Designing an antibody Fv against a bacterial YlxR domain-containing protein

The target is a bacterial YlxR domain-containing protein, or one domain of it.

Target sequence: MPSVITRTCCACGAKLPQAEMRRISTKNGGNPNIDSGRKGAGRGAYLCFDAACVSKALQRKSLERALKLQNPLSNEFKNALRNAQ

Starting Fv: VH: DVQLQESGPSLVKPSQTLSLTCSVTGDSARRFALSWIRKFPGNRLEYMGYVKGEGKNYYNPSLKSRISITRDTSKNQYYLDLNSVTTEDTATYYCANRDFKYWGQGTLVTVSA VL: DIVLTQSPATLSVTPGNSVSLSCRASQSVDDGLHWYQQKSHESPRLLIKFADLLQSGIPSRFSGSGSGTDFTLSINSVETEDFGMYFCQQYSSKPYTFGGGTKLEIK

Computed backbone of the complex, before any changes:
């Protein structure tokens, strides 16, 4: 039987199927990417699509912590995430 | 694009259960919470709750003991059940998706003896 | 619950003039605020997410500003199609709450 992979939202802590969450990835703590194809190598973090979870993650620096980023998120990436579909 | 349409009875008697359906068409609606919102006479809006994924729920505490929001994945439909209604539950009911970008047309439900 | 107070309750304006609508939160909501327009017999229309992010398809005469507790929706050169109700909504803290609305009407 195929199993459904679940992940925890780094903002709200909800456990949901991986396919229902946004993956954000980094290589070696460098600049992160919104990994729409889920093919990116490296460390990943998962986030619900909802704006409330995006807002909380940015406010609480949830992505910096989960991805062990070397630098704070850029304003450019923050805006890309706020505008992501 | 996402299209939403509410349906259900327009008149419900006190103490009964108000049951509404939100029919959804379009890609990716499941990825976002499907929310129910109501607008009372006098233009006051109240967020009721959501469902996302395979049944992750949130309910406004003011409604917690009375509200259920569910999904039928085979029909791409979402349901609102509000138990034990009173005349104070008279409102226009909306479903909304994708961070409130898409709303149904709204349906007026009157609770009257 | 976070209370959102919108002012003024009613705003009369001659088309072509500019207006600002206020939304004040009882505690900080950071940038977690949406703005909506609702015309008679229509569903709410999302104008702005995250306090200042104008949504696609919304005219550029609309803009949003503010963070924390004080937020403003601005409409430059109001057009006749802009008359109706305007609501703010916070989603920083559950339960999500709406303001009481501002009615924009023709002077």
């Amino acid at each position: 039987m195929p199993s459904v992979i679940t992940r925890t939202c780094c903002a709200c802590g909800a456990k949901l199927p991986q396919a229902e969450m946004r993956r954000i990835s980094t290589k070696n703590g460098g600049n992160p990417n919104i990994d729409s194809g889920r093919k990116g190598a490296g460390r990943g973090a998962y986030l619900c699509f909802d704006a409330a979870c995006v807002s909380k993650a940015l406010q609480r620096k949830s992505l910096e912590r989960a991805l062990k980023l070397q630098n704070p998120l850029s304003n450019e990436f923050k805006n890309a995430l706020r505008n992501a579909q | 694009d996402v299209q939403l349409q509410e349906s259900g009875p327009s008149l419900v008697k006190p103490s009964q259960t108000l049951s509404l359906t939100c029919s959804v068409t379009g890609d990716s609606a499941r990825r976002f919470a499907l929310s129910w919102i109501r607008k009372f006479p006098g233009n006051r809006l109240e967020y009721m709750g959501y469902v996302k994924g395979e049944g992750k729920n949130y309910y406004n505490p003011s409604l917690k003991s009375r509200i259920s929001i569910t999904r039928d994945t085979s029909k791409n439909q979402y349901y609102l059940d509000l138990n034990s209604v009173t005349t104070e539950d008279t409102a226009t009911y909306y479903c909304a998706n994708r961070d409130f970008k898409y709303w149904g047309q709204g349906t007026l439900v009157t609770v009257s003896a | 619950d976070i209370v959102l107070t919108q002012s003024p309750a009613t705003l009369s304006v001659t088309p072509g003039n500019s207006v600002s609508l206020s939304c004040r939160a009882s505690q900080s909501v950071d940038d977690g605020l949406h703005w909506y327009q609702q015309k008679s017999h229509e569903s709410p229309r999302l104008l702005i997410k995250f306090a200042d992010l104008l949504q696609s398809g919304i005219p550029s005469r609309f803009s949003g500003s503010g963070s924390g507790t004080d937020f403003t929706l601005s409409i430059n050169s109001v057009e006749t199609e802009d008359f109706g109700m305007y609501f703010c909504q916070q989603y920083s803290s559950k339960p999500y709450t709406f303001g009481g609305g501002t009615k924009l009407e023709i002077k």

The site spans a helical surface from A51 to Q59, helical R82 and N83, a strand around L16, and loops bearing acidic E20 and D50. Numbering is sequential along each chain; binder residues are marked heavy-chain or light-chain, and unmarked residues are the target's. All structures and outcomes here come from computation, not measurement. Each round modifies the reference, the best design so far, and is compared with it.

Round 1. What do heavy-chain A29->I, K52->R and D99->N do?

Result: They are predicted to impair binding greatly. In the reference, heavy-chain K52 in CDR-H2 forms a salt bridge with D50, heavy-chain D99 hydrogen-bonds to the A51 backbone, and heavy-chain A29 has no lasting contact. The variant cannot be placed reliably, so its contacts offer no explanation.

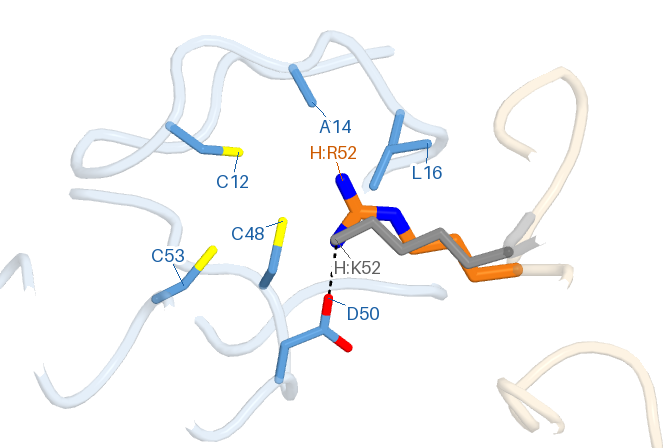
Heavy-chain K52->R near L16, C48 and D50, with the old side chain gray, the new one orange and target residues blue. Here and below, any dashes link polar atoms that lie close in one sampled model; some don't hold up in repeat predictions, and the text doesn't count them.

Round 2. How do heavy-chain R30->I and F32->Y fare with light-chain L53->F?

Result: This is a much poorer predicted binder. Heavy-chain R30 only grazes E20, but heavy-chain F32 rests against F49 and Q85, and light-chain L53 against R82. Larger side chains might crowd those two spots, though the new pose is too uncertain to tell.

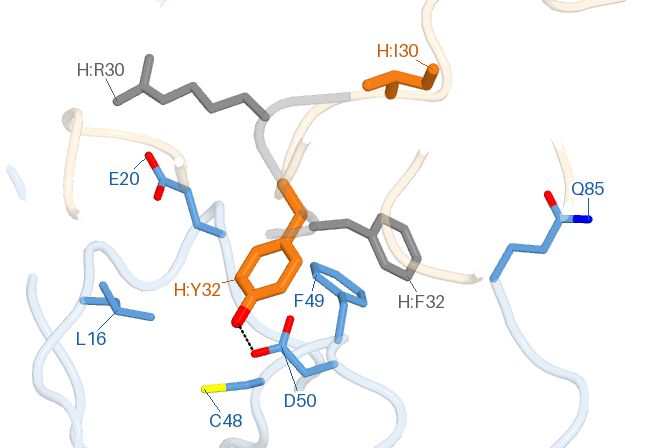
Heavy-chain F32->Y and R30->I near E20, F49 and Q85.

Round 3. What follows from heavy-chain R31->F with light-chain D31->Q and F50->L?

Result: The set is computed to be highly unfavorable. Heavy-chain R31 lies against F49, light-chain D31 bonds with S55 and R82, and light-chain F50 in CDR-L2 covers A51, V54, S55 and R82. No dependable pose emerges, possibly because glutamine lacks the charge and leucine the broad ring.

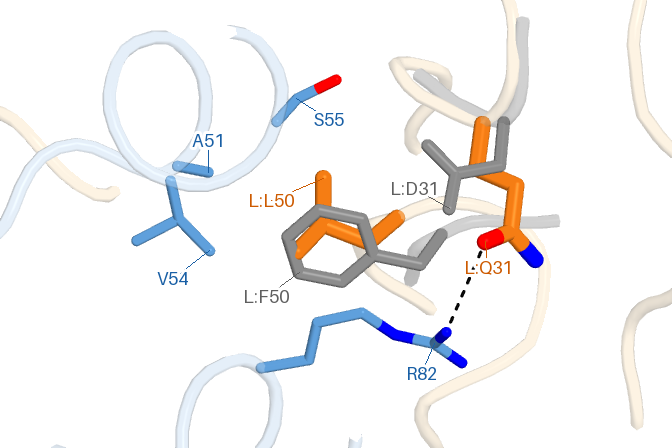
Light-chain F50->L and D31->Q beside A51, V54, S55 and R82.

Round 4. What about heavy-chain A33->R and K52->V with light-chain K49->D?

Result: They are predicted to be severely damaging. Valine cannot reproduce the lysine's salt bridge to D50, and arginine adds bulk where heavy-chain A33 meets D50 through its backbone. The charge also reverses at light-chain framework position 49, near R82. With the binding mode unresolved, these remain possible causes.

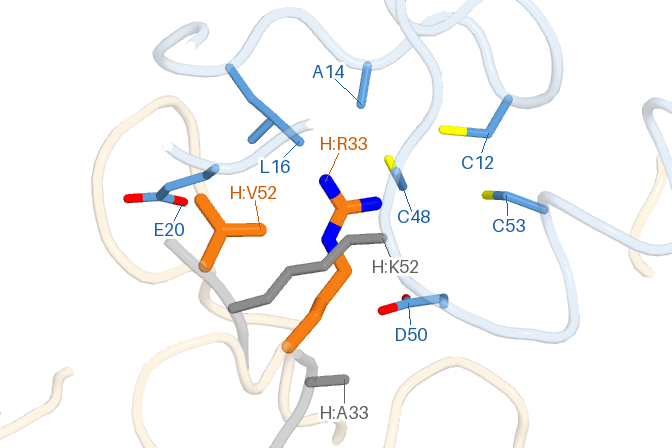
Heavy-chain K52->V and A33->R near L16, E20 and D50.

Round 5. How do heavy-chain A33->H and G53->K combine with light-chain F50->L?

Result: Together they are predicted to impair binding sharply. Larger residues replace the small ones beside D50 and E20, and the ring over V54 is again removed. Crowding or lost packing could contribute, but there is no trustworthy model to inspect.

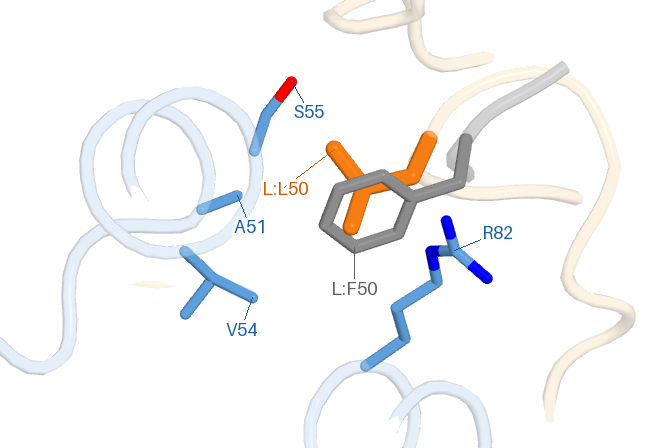
Light-chain F50->L beside A51, V54, S55 and R82.

Round 6. What is the effect of heavy-chain K52->R and E54->A with light-chain D31->E?

Result: The variant is a far poorer predicted binder. Heavy-chain R52 keeps the D50 salt bridge and adds one to E20, while heavy-chain A54 replaces a like-charge clash with a backbone hydrogen bond to E20. However, light-chain E31 loses S55 and R82 despite keeping its charge, and heavy-chain F32, A33 and K56 lose contacts. The losses appear to outweigh the gains.

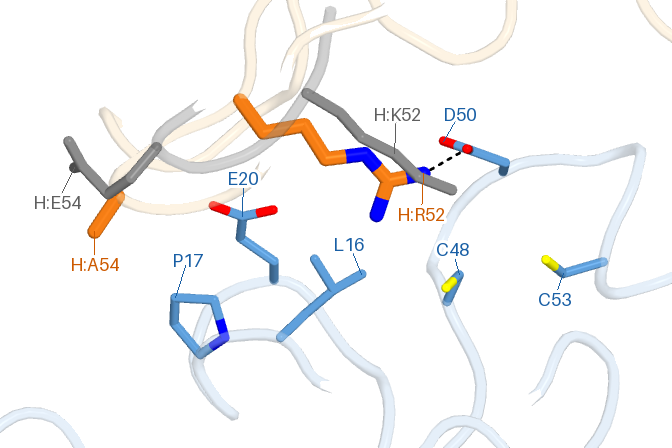
Heavy-chain K52->R and E54->A near E20 and D50.

Round 7. What happens with heavy-chain G53->T and R98->L plus light-chain L53->Y?

Result: The combination is computed to be very unfavorable. Leucine cannot make the side-chain hydrogen bond from heavy-chain R98 in CDR-H3 to Q85, while threonine and tyrosine add bulk near E20 and R82. An uncertain pose leaves the cause open.

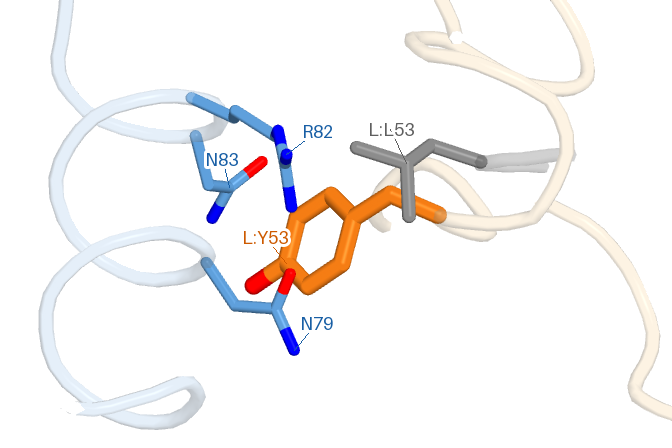
Light-chain L53->Y near N79, R82 and N83.

Round 8. How do heavy-chain R98->Y and D99->E perform with light-chain F50->M?

Result: This set is predicted to be heavily damaging. It replaces the arginine that reaches Q85, lengthens an acid already near D50, and trades the ring over V54 for a flexible chain. Any of these could matter, as no reliable complex is obtained.

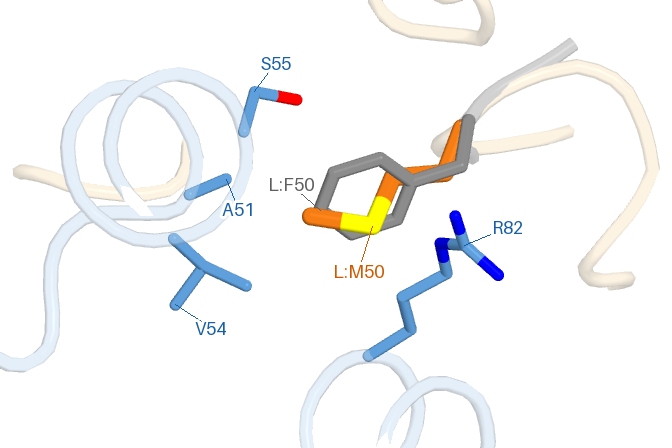
Light-chain F50->M beside A51, V54, S55 and R82.

Round 9. What do light-chain D30->F, Y91->F and S92->D bring?

Result: They are predicted to improve binding, and all are carried into the new reference. In CDR-L3, light-chain S92 had no stable contact, whereas aspartate forms a salt bridge with K56 and hydrogen bonds with K56 and Q59. Light-chain F30 gives up a hydrogen bond but still lies against Q59, and light-chain F91 keeps A51 and A52 covered. Heavy-chain R71 gains a salt bridge to E20, and heavy-chain R98 settles against D50 as heavy-chain D99 moves off it. Better charge pairing is a plausible reason, though no replacement is tested alone.

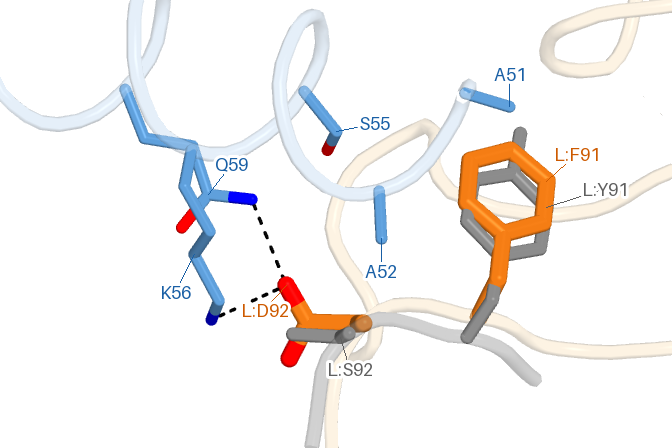
Light-chain Y91->F and S92->D near A51, A52, K56 and Q59.

Round 10. What comes of heavy-chain G53->S and K56->N with light-chain F30->M?

Result: The design is a poorer predicted binder. Heavy-chain N56 turns a glancing contact into packing with L16 and a hydrogen bond to the K15 backbone. Heavy-chain S53 stays peripheral, and light-chain M30 still meets Q59. Heavy-chain R98 loses its backbone hydrogen bond with A51, which may cost more than the strand contacts supply.

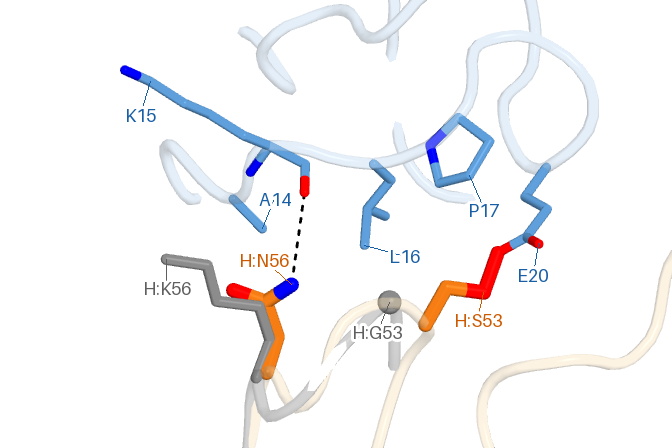
Heavy-chain K56->N and G53->S near K15, L16 and E20.

Round 11. What about heavy-chain R98->W with light-chain F50->K and D92->K?

Result: These are predicted to impair binding drastically. The reference pairs heavy-chain R98 with D50 and light-chain D92 with K56. The replacements remove both charge pairs and put lysines where K56 and R82 could repel them, although the actual pose is undetermined.

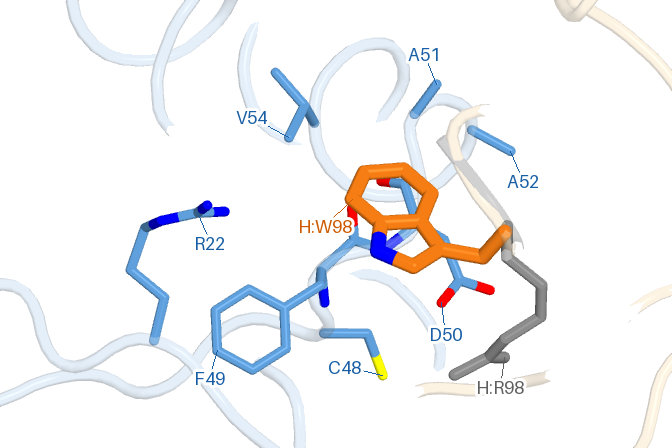
Heavy-chain R98->W laid onto the earlier design's pose, near F49, D50 and A51.

Round 12. How do heavy-chain R30->Y and D99->W fare with light-chain F91->Y?

Result: They are computed to be strongly unfavorable. Heavy-chain Y30 loses a faint E20 contact, heavy-chain W99 now presses against A51 and V54, and light-chain Y91 adds a hydrogen bond to D50. Yet heavy-chain K52 leaves C48, and heavy-chain R98 loses its A51 backbone bond. The large indole may be displacing its neighbors.

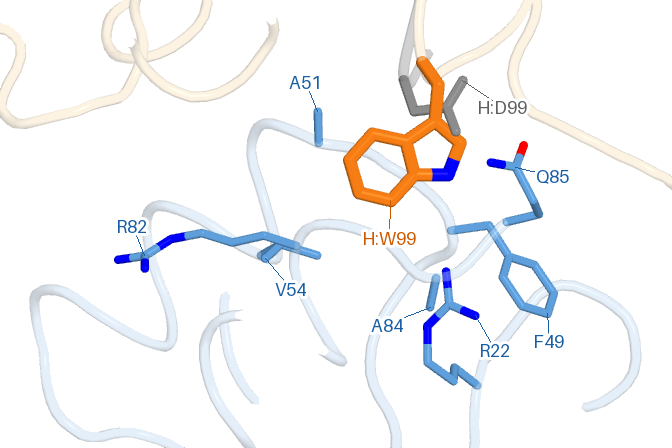
Heavy-chain D99->W near F49, A51 and V54.

Round 13. What is the outcome of light-chain F30->D, F50->K and D92->K?

Result: The trio is predicted to be extremely damaging, and its placement is unclear. The starting aspartate returns beside Q59, while lysines again replace the ring against R82 and the acid paired with K56. Sharing these lysines with round 11 suggests that positive charge suits this basic surface poorly.

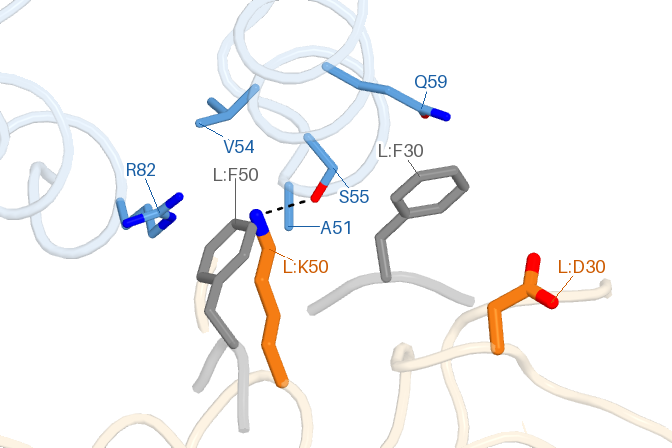
Light-chain F50->K and F30->D near V54, Q59 and R82.

Round 14. What do heavy-chain K52->N and light-chain L53->Q and F91->L do?

Result: They give a much poorer predicted binder, with no credible pose. Heavy-chain K52 runs along L16 and C48 to pair with D50, a role that short, neutral asparagine is unlikely to fill. The light-chain replacements also put a polar group against R82 and N83 and remove the ring over A51 and A52.

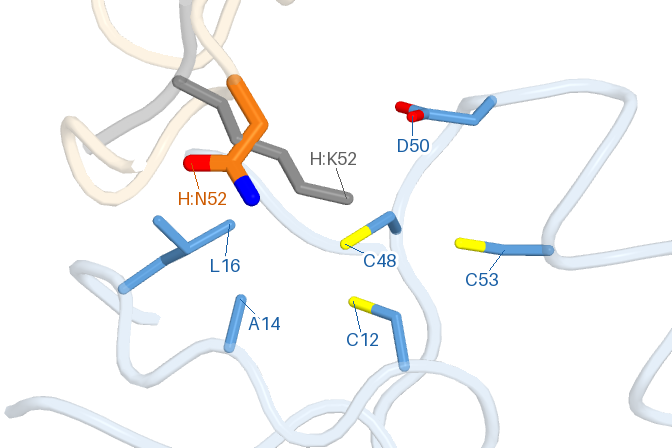
Heavy-chain K52->N laid onto the earlier design's pose, near L16, C48 and D50.

Round 15. How do heavy-chain E54->V and D99->N work with light-chain G32->A?

Result: They are predicted to be advantageous, and all join the reference. Direct contacts hardly change: heavy-chain position 54 still has no steady partner, heavy-chain N99 skims F49 and A51 much as aspartate did, and light-chain A32 brushes S55 like glycine. The hydrogen bond to N83 passes from light-chain Q55 to light-chain K49. Contacts do not explain the gain, but removing acids on the side facing E20 and D50 may ease repulsion. Heavy-chain D99->N also appeared in round 1, so a losing set need not condemn each member.

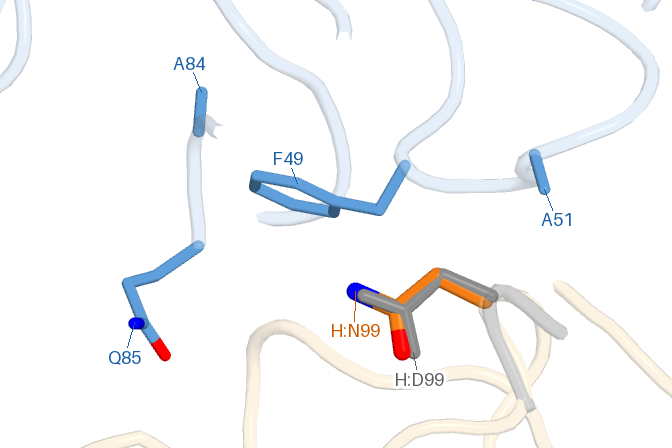
Heavy-chain D99->N near F49, A51, A84 and Q85.

Round 16. What follows from heavy-chain K56->F with light-chain D31->W and K49->T?

Result: They are predicted to be tolerated, with about the same outcome, so the reference stays. Light-chain W31 gives up the bonds to S55 and R82, light-chain T49 loses N83, and heavy-chain R98 loses its D50 salt bridge. Meanwhile, heavy-chain F56 reaches A14, heavy-chain F32 and N99 engage F49, and heavy-chain A33 regains D50. Gains and losses seem to balance.

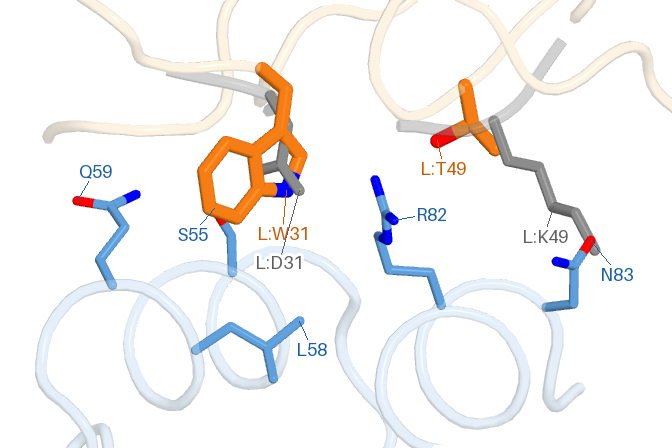
Light-chain D31->W and K49->T near S55, R82 and N83.

Round 17. What about heavy-chain R31->Y with light-chain L54->A and F91->H?

Result: The set is computed to be unfavorable. Heavy-chain Y31 escapes a like-charge encounter with R38 and rests on A19, while light-chain A54 loses a slight N83 contact. Light-chain H91 keeps A51 but exchanges packing on A52 for a backbone hydrogen bond. The pose shifts, and heavy-chain K52 loses L16, C48 and D50, which may explain the decline.

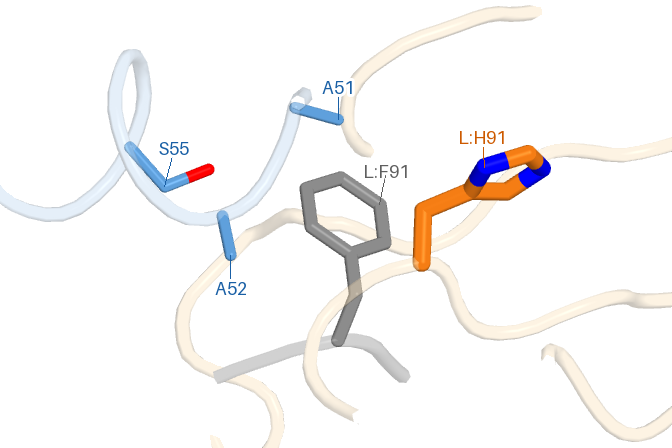
Light-chain F91->H near A51, A52 and S55.

The best design is the round 15 reference, a far better predicted binder than the start, with a confidently modelled interface. It carries heavy-chain E54->V and D99->N and light-chain D30->F, G32->A, Y91->F and S92->D.

Final Fv: VH: DVQLQESGPSLVKPSQTLSLTCSVTGDSARRFALSWIRKFPGNRLEYMGYVKGVGKNYYNPSLKSRISITRDTSKNQYYLDLNSVTTEDTATYYCANRNFKYWGQGTLVTVSA VL: DIVLTQSPATLSVTPGNSVSLSCRASQSVFDALHWYQQKSHESPRLLIKFADLLQSGIPSRFSGSGSGTDFTLSINSVETEDFGMYFCQQFDSKPYTFGGGTKLEIK

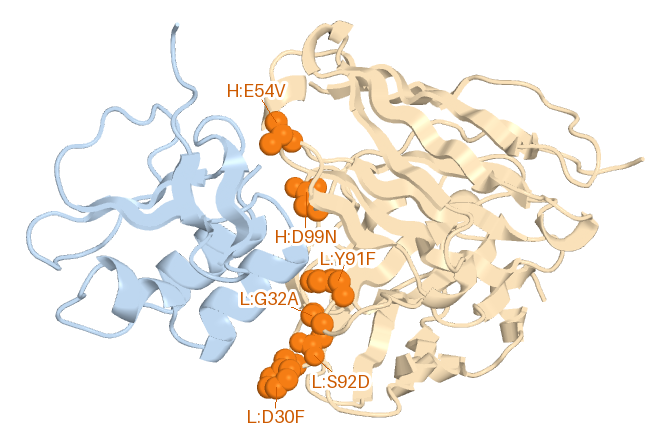
The final complex, with the target pale blue, the binder pale orange and side chains that differ from the start as orange spheres.

For this target, the predictions favor positive charge toward the acidic loops: heavy-chain K52 and R98 at D50, and heavy-chain R71 at E20, with neutral residues at heavy-chain 54 and 99. On the helical surface they favor phenylalanine at light-chain 50 and 91 over A51, A52 and V54, leucine at light-chain 53 against R82, and aspartate at light-chain 92 facing K56 and Q59. Light-chain F30 also meets Q59. Light-chain D31 pairs with R82, but appears replaceable when other contacts compensate.

The predictions argue against replacing heavy-chain K52 or R98 or light-chain F50, enlarging heavy-chain A33 or G53, and placing bulk at heavy-chain 99 or lysine at light-chain 92. Because every replacement comes in a group, these preferences are inferences, and they favor preserving the central contacts over simply adding new ones.